A lone tryptophan sits among the strands that form this site on the effector-binding domain of a Micrococcales transcriptional regulator. The same strands carry phenylalanines, aliphatic side chains and a few polar ones, while the adjoining loops add prolines and an aspartate. The binder is a nanobody of 118 residues.

Target sequence: MSTLSEMHVIDFPGFPTVVVRGPEQSTADLPGFMDSSFRAIGQAVRQGAFAPAGPAFALYRGILGDGLGETVDLEVGHPVDVPLAGPLEVDGVRVEPSSLPTGRLAVAQHTGPYDLLPEAWGAFLDALRADGHEPGDLCWEAYDTEPGPDVDPATLVTGLAVPVRSAH

Starting nanobody: QVQLVESGGGMVQPGGSLRLSCAASGFNLSNFDMSWVRRAPGKGPEWVSTISVARGTTNYADSVKGRFTISRDNAKNTLYLQMNSLKPEDTALYYCAAFDPLRFKEHWGQGTQVTVSS

Backbone model:
Amino acid sequence: MSTLSEMHVIDFPGFPTVVVRGPEQSTADLPGFMDSSFRAIGQAVRQGAFAPAGPAFALYRGILGDGLGETVDLEVGHPVDVPLAGPLEVDGVRVEPSSLPTGRLAVAQHTGPYDLLPEAWGAFLDALRADGHEPGDLCWEAYDTEPGPDVDPATLVTGLAVPVRSAH
Amino acid sequence: QVQLVESGGGMVQPGGSLRLSCAASGFNLSNFDMSWVRRAPGKGPEWVSTISVARGTTNYADSVKGRFTISRDNAKNTLYLQMNSLKPEDTALYYCAAFDPLRFKEHWGQGTQVTVSS
Repeated sequence: MSTLSEMHVIDFPGFPTVVVRGPEQSTADLPGFMDSSFRAIGQAVRQGAFAPAGPAFALYRGILGDGLGETVDLEVGHPVDVPLAGPLEVDGVRVEPSSLPTGRLAVAQHTGPYDLLPEAWGAFLDALRADGHEPGDLCWEAYDTEPGPDVDPATLVTGLAVPVRSAH
Repeated sequence: QVQLVESGGGMVQPGGSLRLSCAASGFNLSNFDMSWVRRAPGKGPEWVSTISVARGTTNYADSVKGRFTISRDNAKNTLYLQMNSLKPEDTALYYCAAFDPLRFKEHWGQGTQVTVSS
């Protein structure tokens, strides 16, 4: 069983991030990409290159509507208070500065297993359109609960975020 | 871990002044919208004031406009509420709240008591 909170629109200030980019990343290999990326990010934190200021996230471009195709453009990482000065390489993985965009942002929280996230995204997008908003091309998931073998999937909390504008 | 700790409450006569402080830890206060909310005896929560991420953008409830000033000191990671011309109806437990735009939730302090009485 899972739950999706009410959708809210906020004035999001934007936020600097540190990420690994996956341009045209194979959808079939997403779990491997996620694993290698967050391993490299974790090593960079251990080395003192940056400190996370918020939860891990995955930001996607161009997937709203029909879901994932054969490839996806994404970046994964953490928000930071102190921007990374420039790109660095950790175990062959490029870790680089980026940002979450400023502007009006529709948000909601999902509690439950990740395999129910597609249905949660559908309901979230329906709610924001019904409230008179039009989603942009970007979206991201914020993983507030760290998953693990001992974590009950029903308790996972995932934030959903979409930049929006008013519909005409 | 995000933590908010209020202080500076106390007893004061009508017409007096107090300055409340809210010390933040576990996050950079300048990146979050910060609010004061009060709860008078026997009443629900009442929003008092918000300072937004954009410096100098402040909003107040009608009941406190012109008497209360919200501010922050980014170097000390501390939010303030200057309360002047206090009235008995300002008696309440005053809470600091931070909206976390990265987790889409609010964080709250424990509150500090303000009592305005002759």

All structures and outcomes here are computed rather than measured, with each change judged by how favorable its predicted interface looks. Numbering runs sequentially along each chain, not by an antibody scheme, and residues belong to the nanobody unless marked as the target's.

At the start, CDR3 supplies most of the contacts. Phe99, Pro101, Leu102 and Phe104 rest on nonpolar parts of the site, while Arg103 and Lys105 form salt bridges with target Asp144. From CDR1, Asn31 touches target Phe15 and hydrogen-bonds to target Asp81, and from CDR2, Val53 meets target Pro13. Each trial alters the baseline, meaning the best design so far, and is compared with it.

## Trial 1: position 101

What happens when P101I replaces a CDR3 proline with isoleucine?

Result: Predicted affinity rises sharply, and P101I enters the baseline. Proline touches only target Phe12, whereas isoleucine spans target Ile10, Phe12 and Pro13. Arg103 and Lys105 lose their salt bridges to target Asp144, so the wider hydrophobic contact appears to be worth more than those charge pairs.

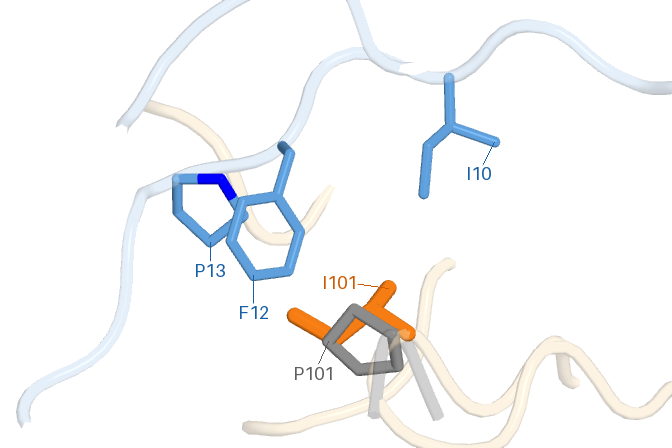
P101I beside target Ile10, Phe12 and Pro13, with the old side chain in gray, the new one in orange and target residues in blue. These views use one predicted model apiece and draw its polar contacts as dashes; the text counts only contacts that most of the models share.

## Trial 2: positions 33, 101, 103 and 105

How does D33A in CDR1 fare together with I101G, R103Q and K105R in CDR3?

Result: The set is expected to reduce affinity greatly, and the nanobody can no longer be placed with confidence. In the baseline, Asp33 and Lys105 only graze the target, while Arg103 lies against target Pro55 and Asp144. Removing the Ile101 side chain is a plausible cause, but its effect cannot be separated from the others.

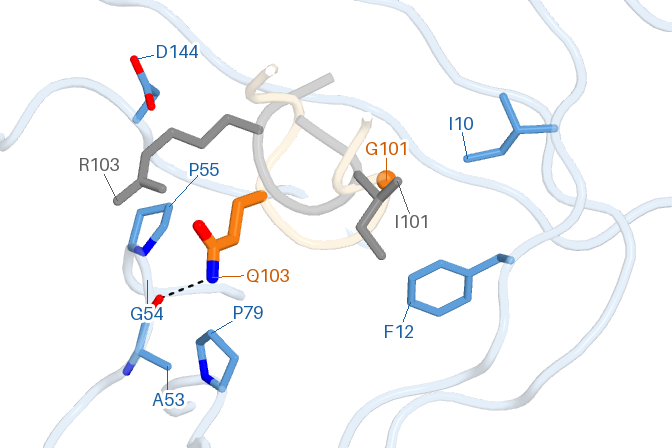
R103Q and I101G with target Ile10, Phe12, Pro55 and Asp144.

## Trial 3: positions 29 and 30

Do L29F and S30K matter, at CDR1 positions that have no steady contact with the target?

Result: Predicted affinity rises, and both changes are carried forward. Lys30 forms a salt bridge with target Asp81, which the short, neutral serine cannot do, while Phe29 stays off the target. The new charge pair is the likelier explanation, though neither change is tested alone.

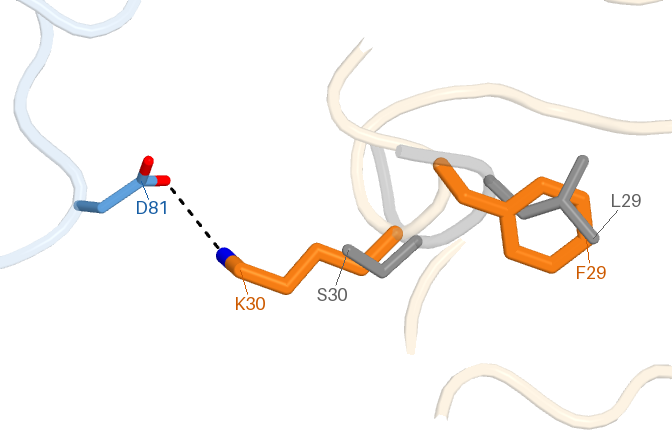
S30K and L29F with target Asp81.

## Trial 4: positions 102 and 105

What if L102Y and K105H put two more rings into CDR3?

Result: Predicted affinity falls steeply, and no reliable pose emerges. Leu102 normally nestles among target Phe12, Phe15 and Pro79, while Lys105 just brushes target Gln109. A bulky ring with a polar hydroxyl may fit that nonpolar cluster poorly, although the histidine could share the blame.

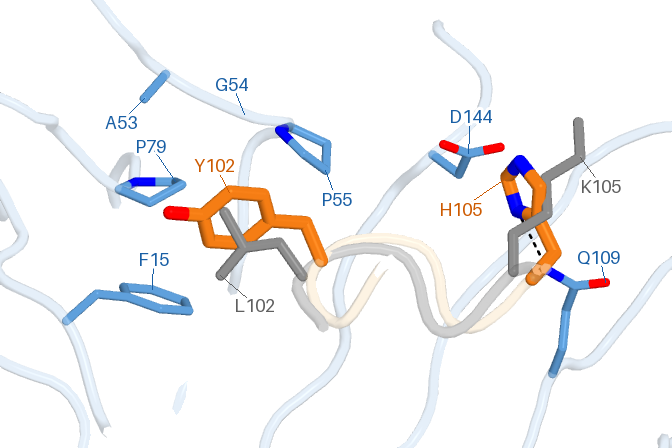
L102Y and K105H with target Phe15, Pro79, Gln109 and Asp144.

## Trial 5: position 102

What does L102M do, exchanging one hydrophobic side chain for another of similar size?

Result: It is expected to reduce affinity severely. Methionine keeps target Phe15 and reaches target Pro55, but gives up target Phe12 and Pro79. Elsewhere, Lys30 loses its salt bridge, Asn31 leaves target Phe15, and Ile101 leaves target Phe12. Leucine's branched shape seems to seat the loop in a way that hydrophobicity alone does not.

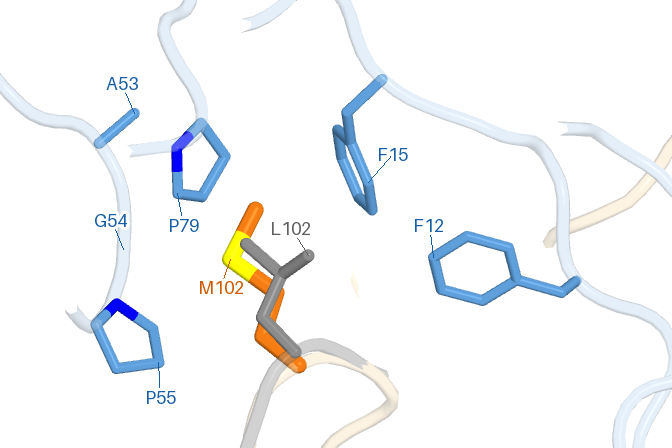
L102M among target Phe12, Phe15, Pro55 and Pro79.

## Trial 6: positions 53 and 99

What follows when V53Y adds a ring to CDR2 and F99L takes one from CDR3?

Result: Predicted affinity falls a long way. Tyr53 keeps valine's contact with target Pro13 and adds target Phe15. However, Phe99 covers target His8, Ile10 and Val107 in the baseline, and Leu99 only skims that isoleucine. Ile101 also loses target Pro13, and Leu102 loses target Phe12. Either change could be unsettling CDR3.

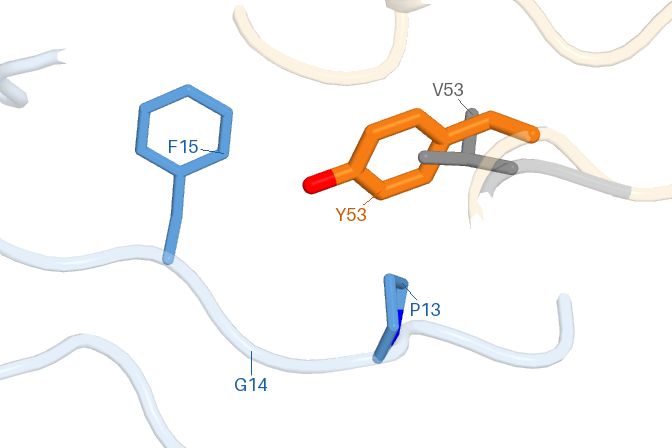
V53Y beside target Pro13, Gly14 and Phe15.

## Trial 7: position 99

How does the interface respond to F99S, which puts a small polar residue in place of the ring?

Result: There is a large fall in predicted affinity. Serine holds none of phenylalanine's contacts with target His8, Ile10 and Val107. This mostly nonpolar stretch of strand probably needs a larger, greasier side chain over it.

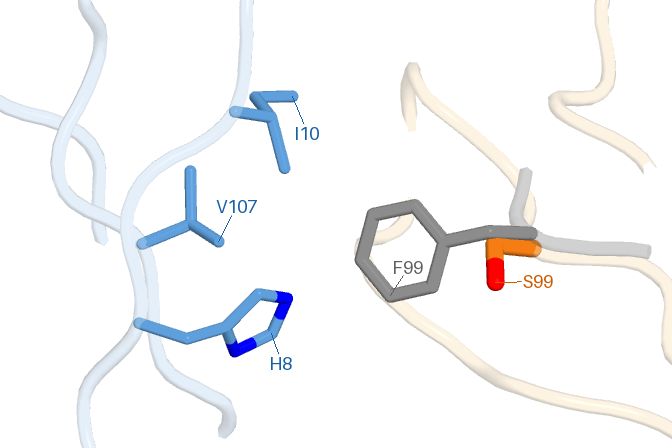
F99S with target His8, Ile10 and Val107.

## Trial 8: position 34

Does M34F, a larger side chain in CDR1, make a difference?

Result: Predicted affinity is essentially unchanged, and the baseline keeps Met34. Neither residue makes lasting contact with the target. Phe104 does pick up target Trp140, the tryptophan of the site, without evident benefit.

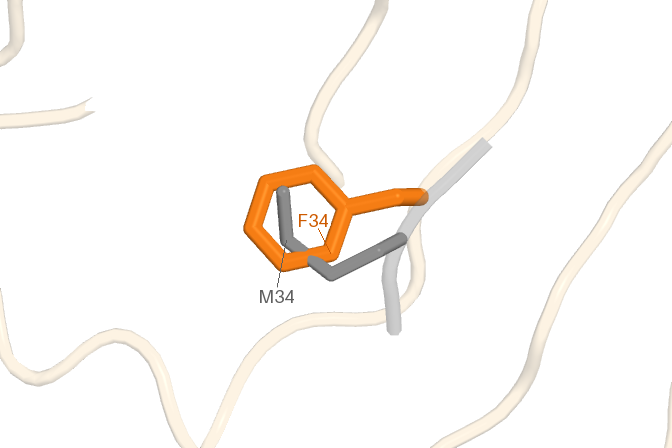
M34F, with no target residue near enough to be drawn.

## Trial 9: position 104

What comes of F104W, which enlarges an aromatic side chain in CDR3?

Result: The change is expected to reduce affinity sharply, and it leaves the binding mode uncertain. Phe104 lies on target Val107, Gly159, Leu160 and Ala161. Glycine and alanine in a strand can leave a shallow hollow, and this one may fit a phenyl ring but not the larger indole.

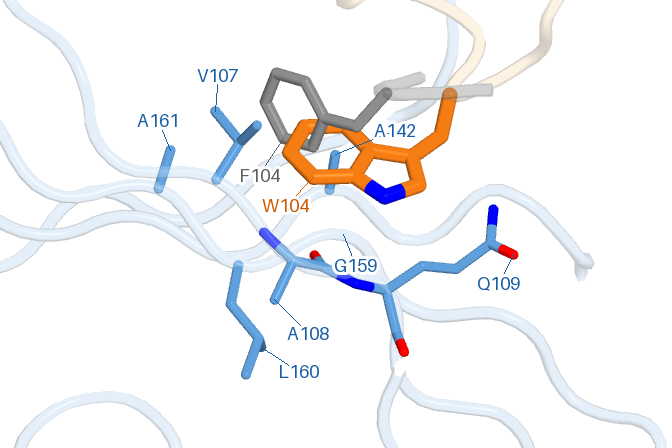
F104W with target Val107, Gly159, Leu160 and Ala161.

## Trial 10: position 102

How does L102F compare, offering a ring without tyrosine's hydroxyl?

Result: Predicted affinity falls heavily. Phenylalanine retains target Phe12, Phe15 and Pro79 and adds target Gly54 and Pro55, while Asn31 loses target Phe15. These contacts do not account for so large a drop. Taken with methionine, the result suggests that this position depends on leucine's particular shape.

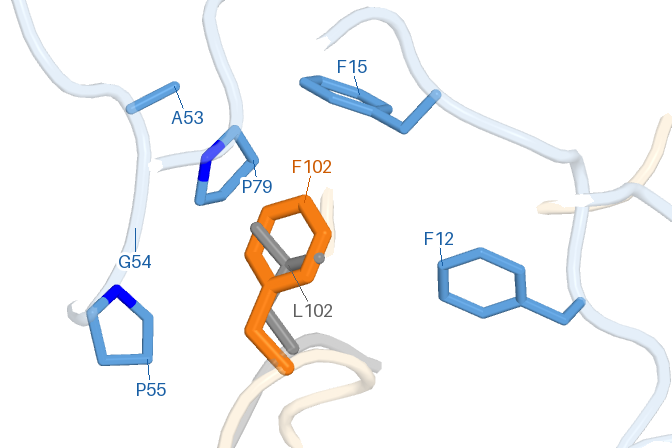
L102F among target Phe12, Phe15, Gly54, Pro55 and Pro79.

## Trial 11: positions 55, 99, 103 and 105

What is the effect of four smaller side chains, R55A in CDR2 with F99L, R103K and K105S in CDR3?

Result: Together they are expected to enhance affinity, and all four join the baseline. Position 55 stays clear of the target, and position 105 still only grazes target Gln109. Like arginine, Lys103 rests on target Pro55 and Asp144 and makes a backbone hydrogen bond to target Gln109. Leu99 touches phenylalanine's former partners only lightly.

Elsewhere, Phe104 gains target Trp140 and Glu106 hydrogen-bonds to target His8, while Leu102 loses target Phe12. The loop may be settling differently, but no single change can take the credit. F99L, part of the losing pair in trial 6, is at least tolerated in this company.

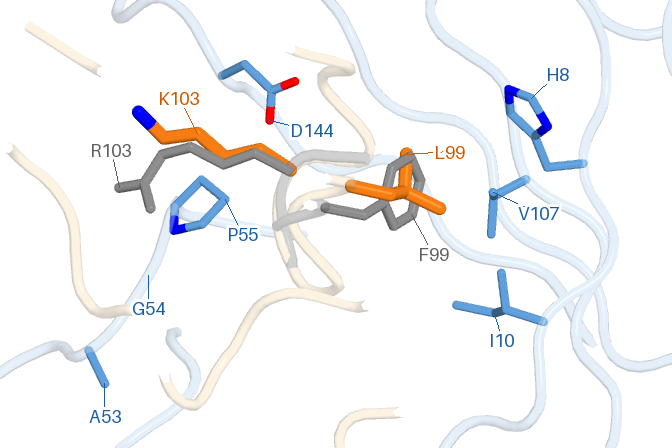
R103K and F99L with target His8, Ile10, Pro55, Val107 and Asp144.

## Trial 12: positions 103 and 105

What if K103R and S105K reverse two of those four changes?

Result: Predicted affinity falls, so Lys103 and Ser105 stay. Arg103 adds a salt bridge to target Asp144, Lys105 presses more closely on target Gln109, and Leu102 regains target Phe12, so the contacts do not explain the loss. Lysine and serine are favored here as a pair, with their separate shares unknown.

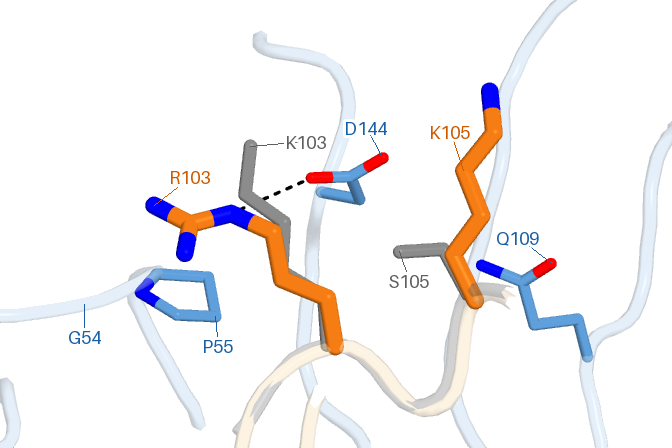
K103R and S105K with target Gly54, Pro55, Gln109 and Asp144.

## Trial 13: position 99

What does L99Y bring, returning a ring to this position along with a hydroxyl?

Result: It is expected to reduce affinity. Where leucine makes only glancing contact, tyrosine lies against target His8 and Ile10 and hydrogen-bonds to the histidine. Meanwhile Glu106 loses its own bond to that histidine, and Phe104 loses target Leu160. The local gain appears to come at the neighbors' expense.

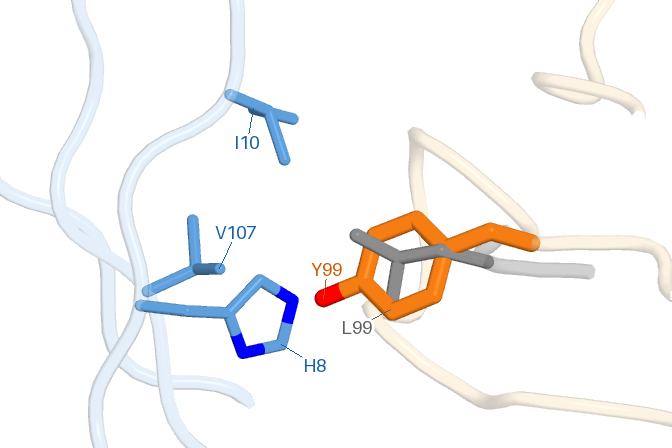
L99Y beside target His8, Ile10 and Val107.

## Trial 14: position 104

How does F104N, an amide in place of the ring, affect the design?

Result: Predicted affinity falls drastically, with no dependable placement of the nanobody. In this baseline, Phe104 contacts target Leu105, Val107, Trp140, Gly159, Leu160 and Ala161. Asparagine is probably too small to cover that surface, and its amide is costly to bury.

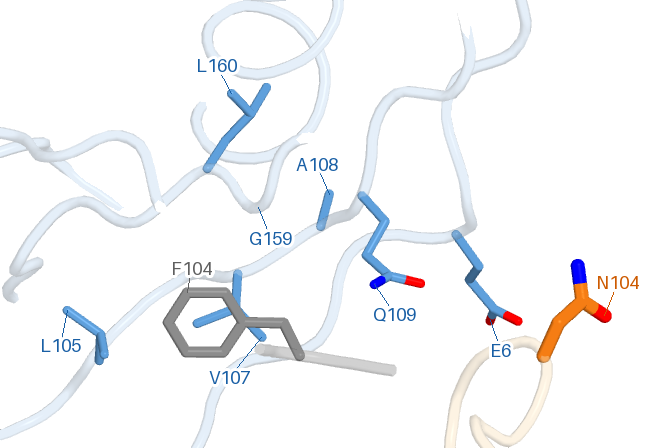
F104N laid onto the baseline's pose, with target Leu105, Val107, Gly159 and Leu160.

## Trial 15: position 104

What about F104T, whose branched side chain carries both a methyl and a hydroxyl?

Result: This too is expected to reduce affinity greatly, and the modelled complex is again uncertain. One methyl group is presumably a poor substitute for a ring that reaches from target Val107 to target Trp140.

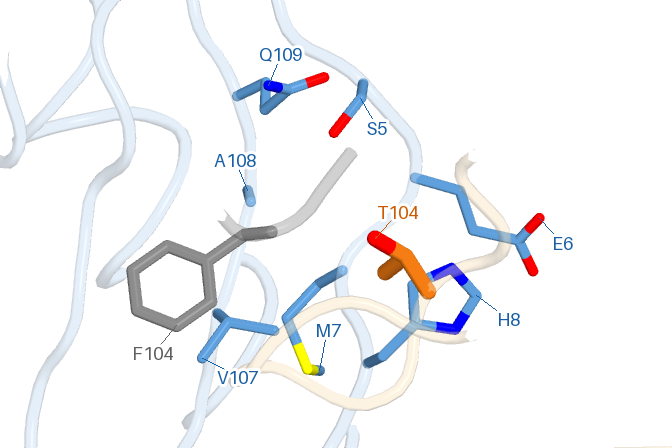
F104T superimposed on the baseline's pose, with target His8, Val107, Ala108 and Gln109.

## Trial 16: position 104

And what happens when F104G removes the side chain altogether?

Result: Predicted affinity falls far below the baseline, and no trustworthy pose is found. Glycine has no side chain to clash or to bury, so the loss points to the missing ring, though added loop flexibility may contribute. Larger, smaller and more polar replacements all fare much worse than phenylalanine.

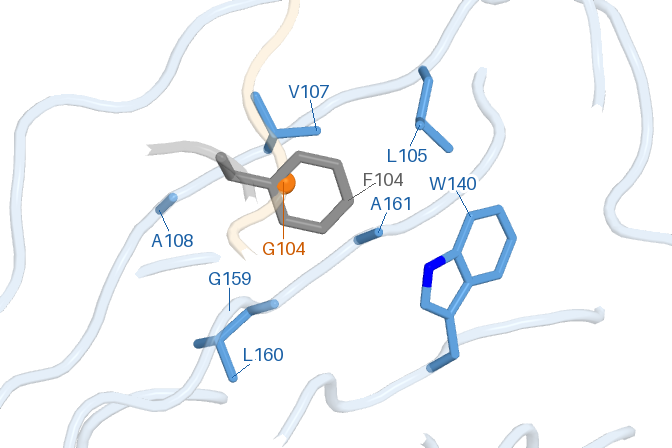
F104G with target Leu105, Val107, Trp140, Gly159, Leu160 and Ala161.

## Trial 17: positions 33, 53, 101 and 106

Where do D33R, V53Y, I101L and E106Y lead, spread across all three CDRs?

Result: The combination is expected to reduce affinity sharply, and its position on the target is unresolved. Asp33 scarcely reaches target Ile10, but the other three residues have clear roles. Val53 meets target Pro13, Ile101 spans target Ile10, Phe12 and Pro13, and Glu106 bonds to target His8. V53Y now appears in two large losses, which makes it suspect without isolating it.

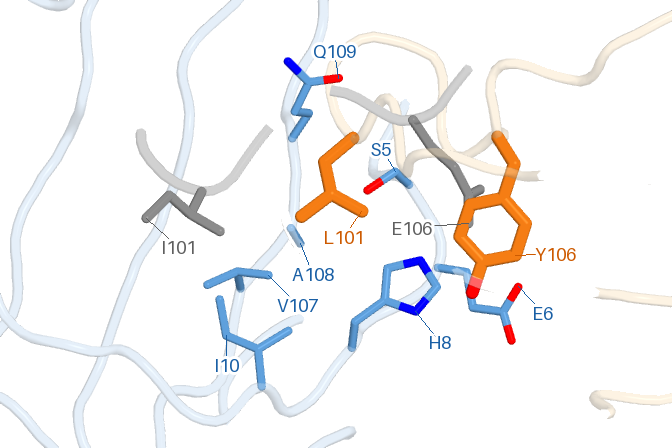
I101L and E106Y laid onto the baseline's pose, with target His8, Ile10, Val107 and Gln109.

## Trial 18: position 52

What does S52G do by trimming a small CDR2 side chain?

Result: Predicted affinity holds about level, and Ser52 stays. Serine's faint contact with target Asp11 disappears with glycine, so it seems to contribute little.

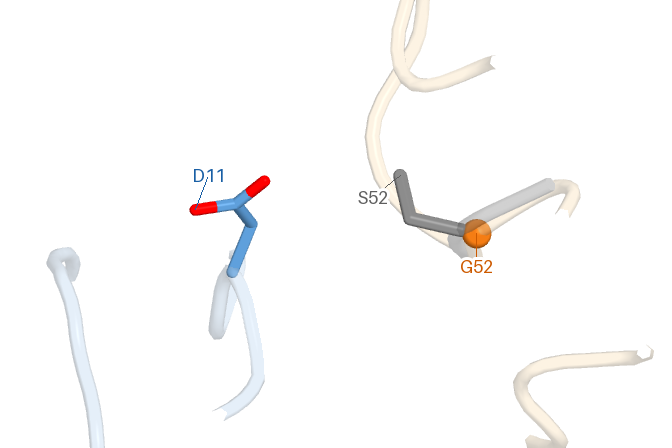
S52G near target Asp11.

## What this target wants

The best design overall comes from trial 11, with predicted affinity far above that of the start. It carries L29F, S30K, R55A, F99L, P101I, R103K and K105S, and its interface is modelled with confidence.

Final nanobody: QVQLVESGGGMVQPGGSLRLSCAASGFNFKNFDMSWVRRAPGKGPEWVSTISVAAGTTNYADSVKGRFTISRDNAKNTLYLQMNSLKPEDTALYYCAALDILKFSEHWGQGTQVTVSS

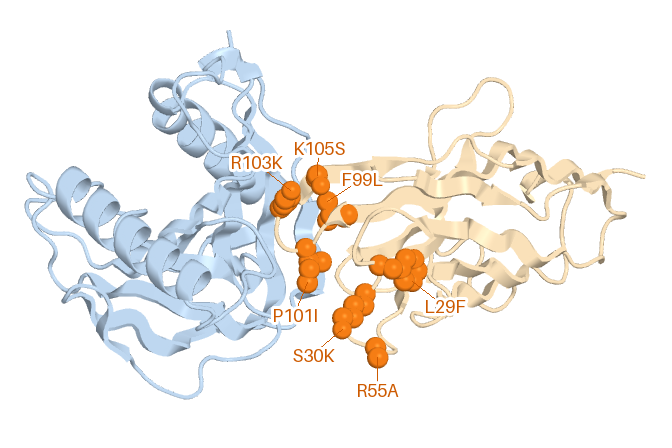
The whole final complex, with the target in pale blue, the nanobody in pale orange and side chains that differ from the start as orange spheres.

The predictions favor a CDR3 built around three well-fitted hydrophobic side chains. Isoleucine at 101 covers target Ile10, Phe12 and Pro13, and it is the only single change here that is expected to enhance affinity. Leucine at 102 fits against target Phe15 and Pro79. Phenylalanine at 104 occupies the patch formed by target Leu105, Val107, Trp140 and Gly159 through Ala161.

Around this core, they favor Lys103 against target Pro55 and Asp144, with its backbone bonded to target Gln109, paired with serine at 105. Val53 rests on target Pro13 and Glu106 bonds to target His8, although neither is tested alone. Position 99 does best with a nonpolar side chain, leucine in the final combination. Phe29 and Lys30 help as a pair, though the salt bridge to target Asp81 is not among the final contacts.

The predictions argue against replacing Leu102 or Phe104, even with other hydrophobic residues, and against serine or tyrosine at 99. They also give no reason to chase extra contacts or a salt bridge to target Asp144, since variants can gain either while predicted affinity falls.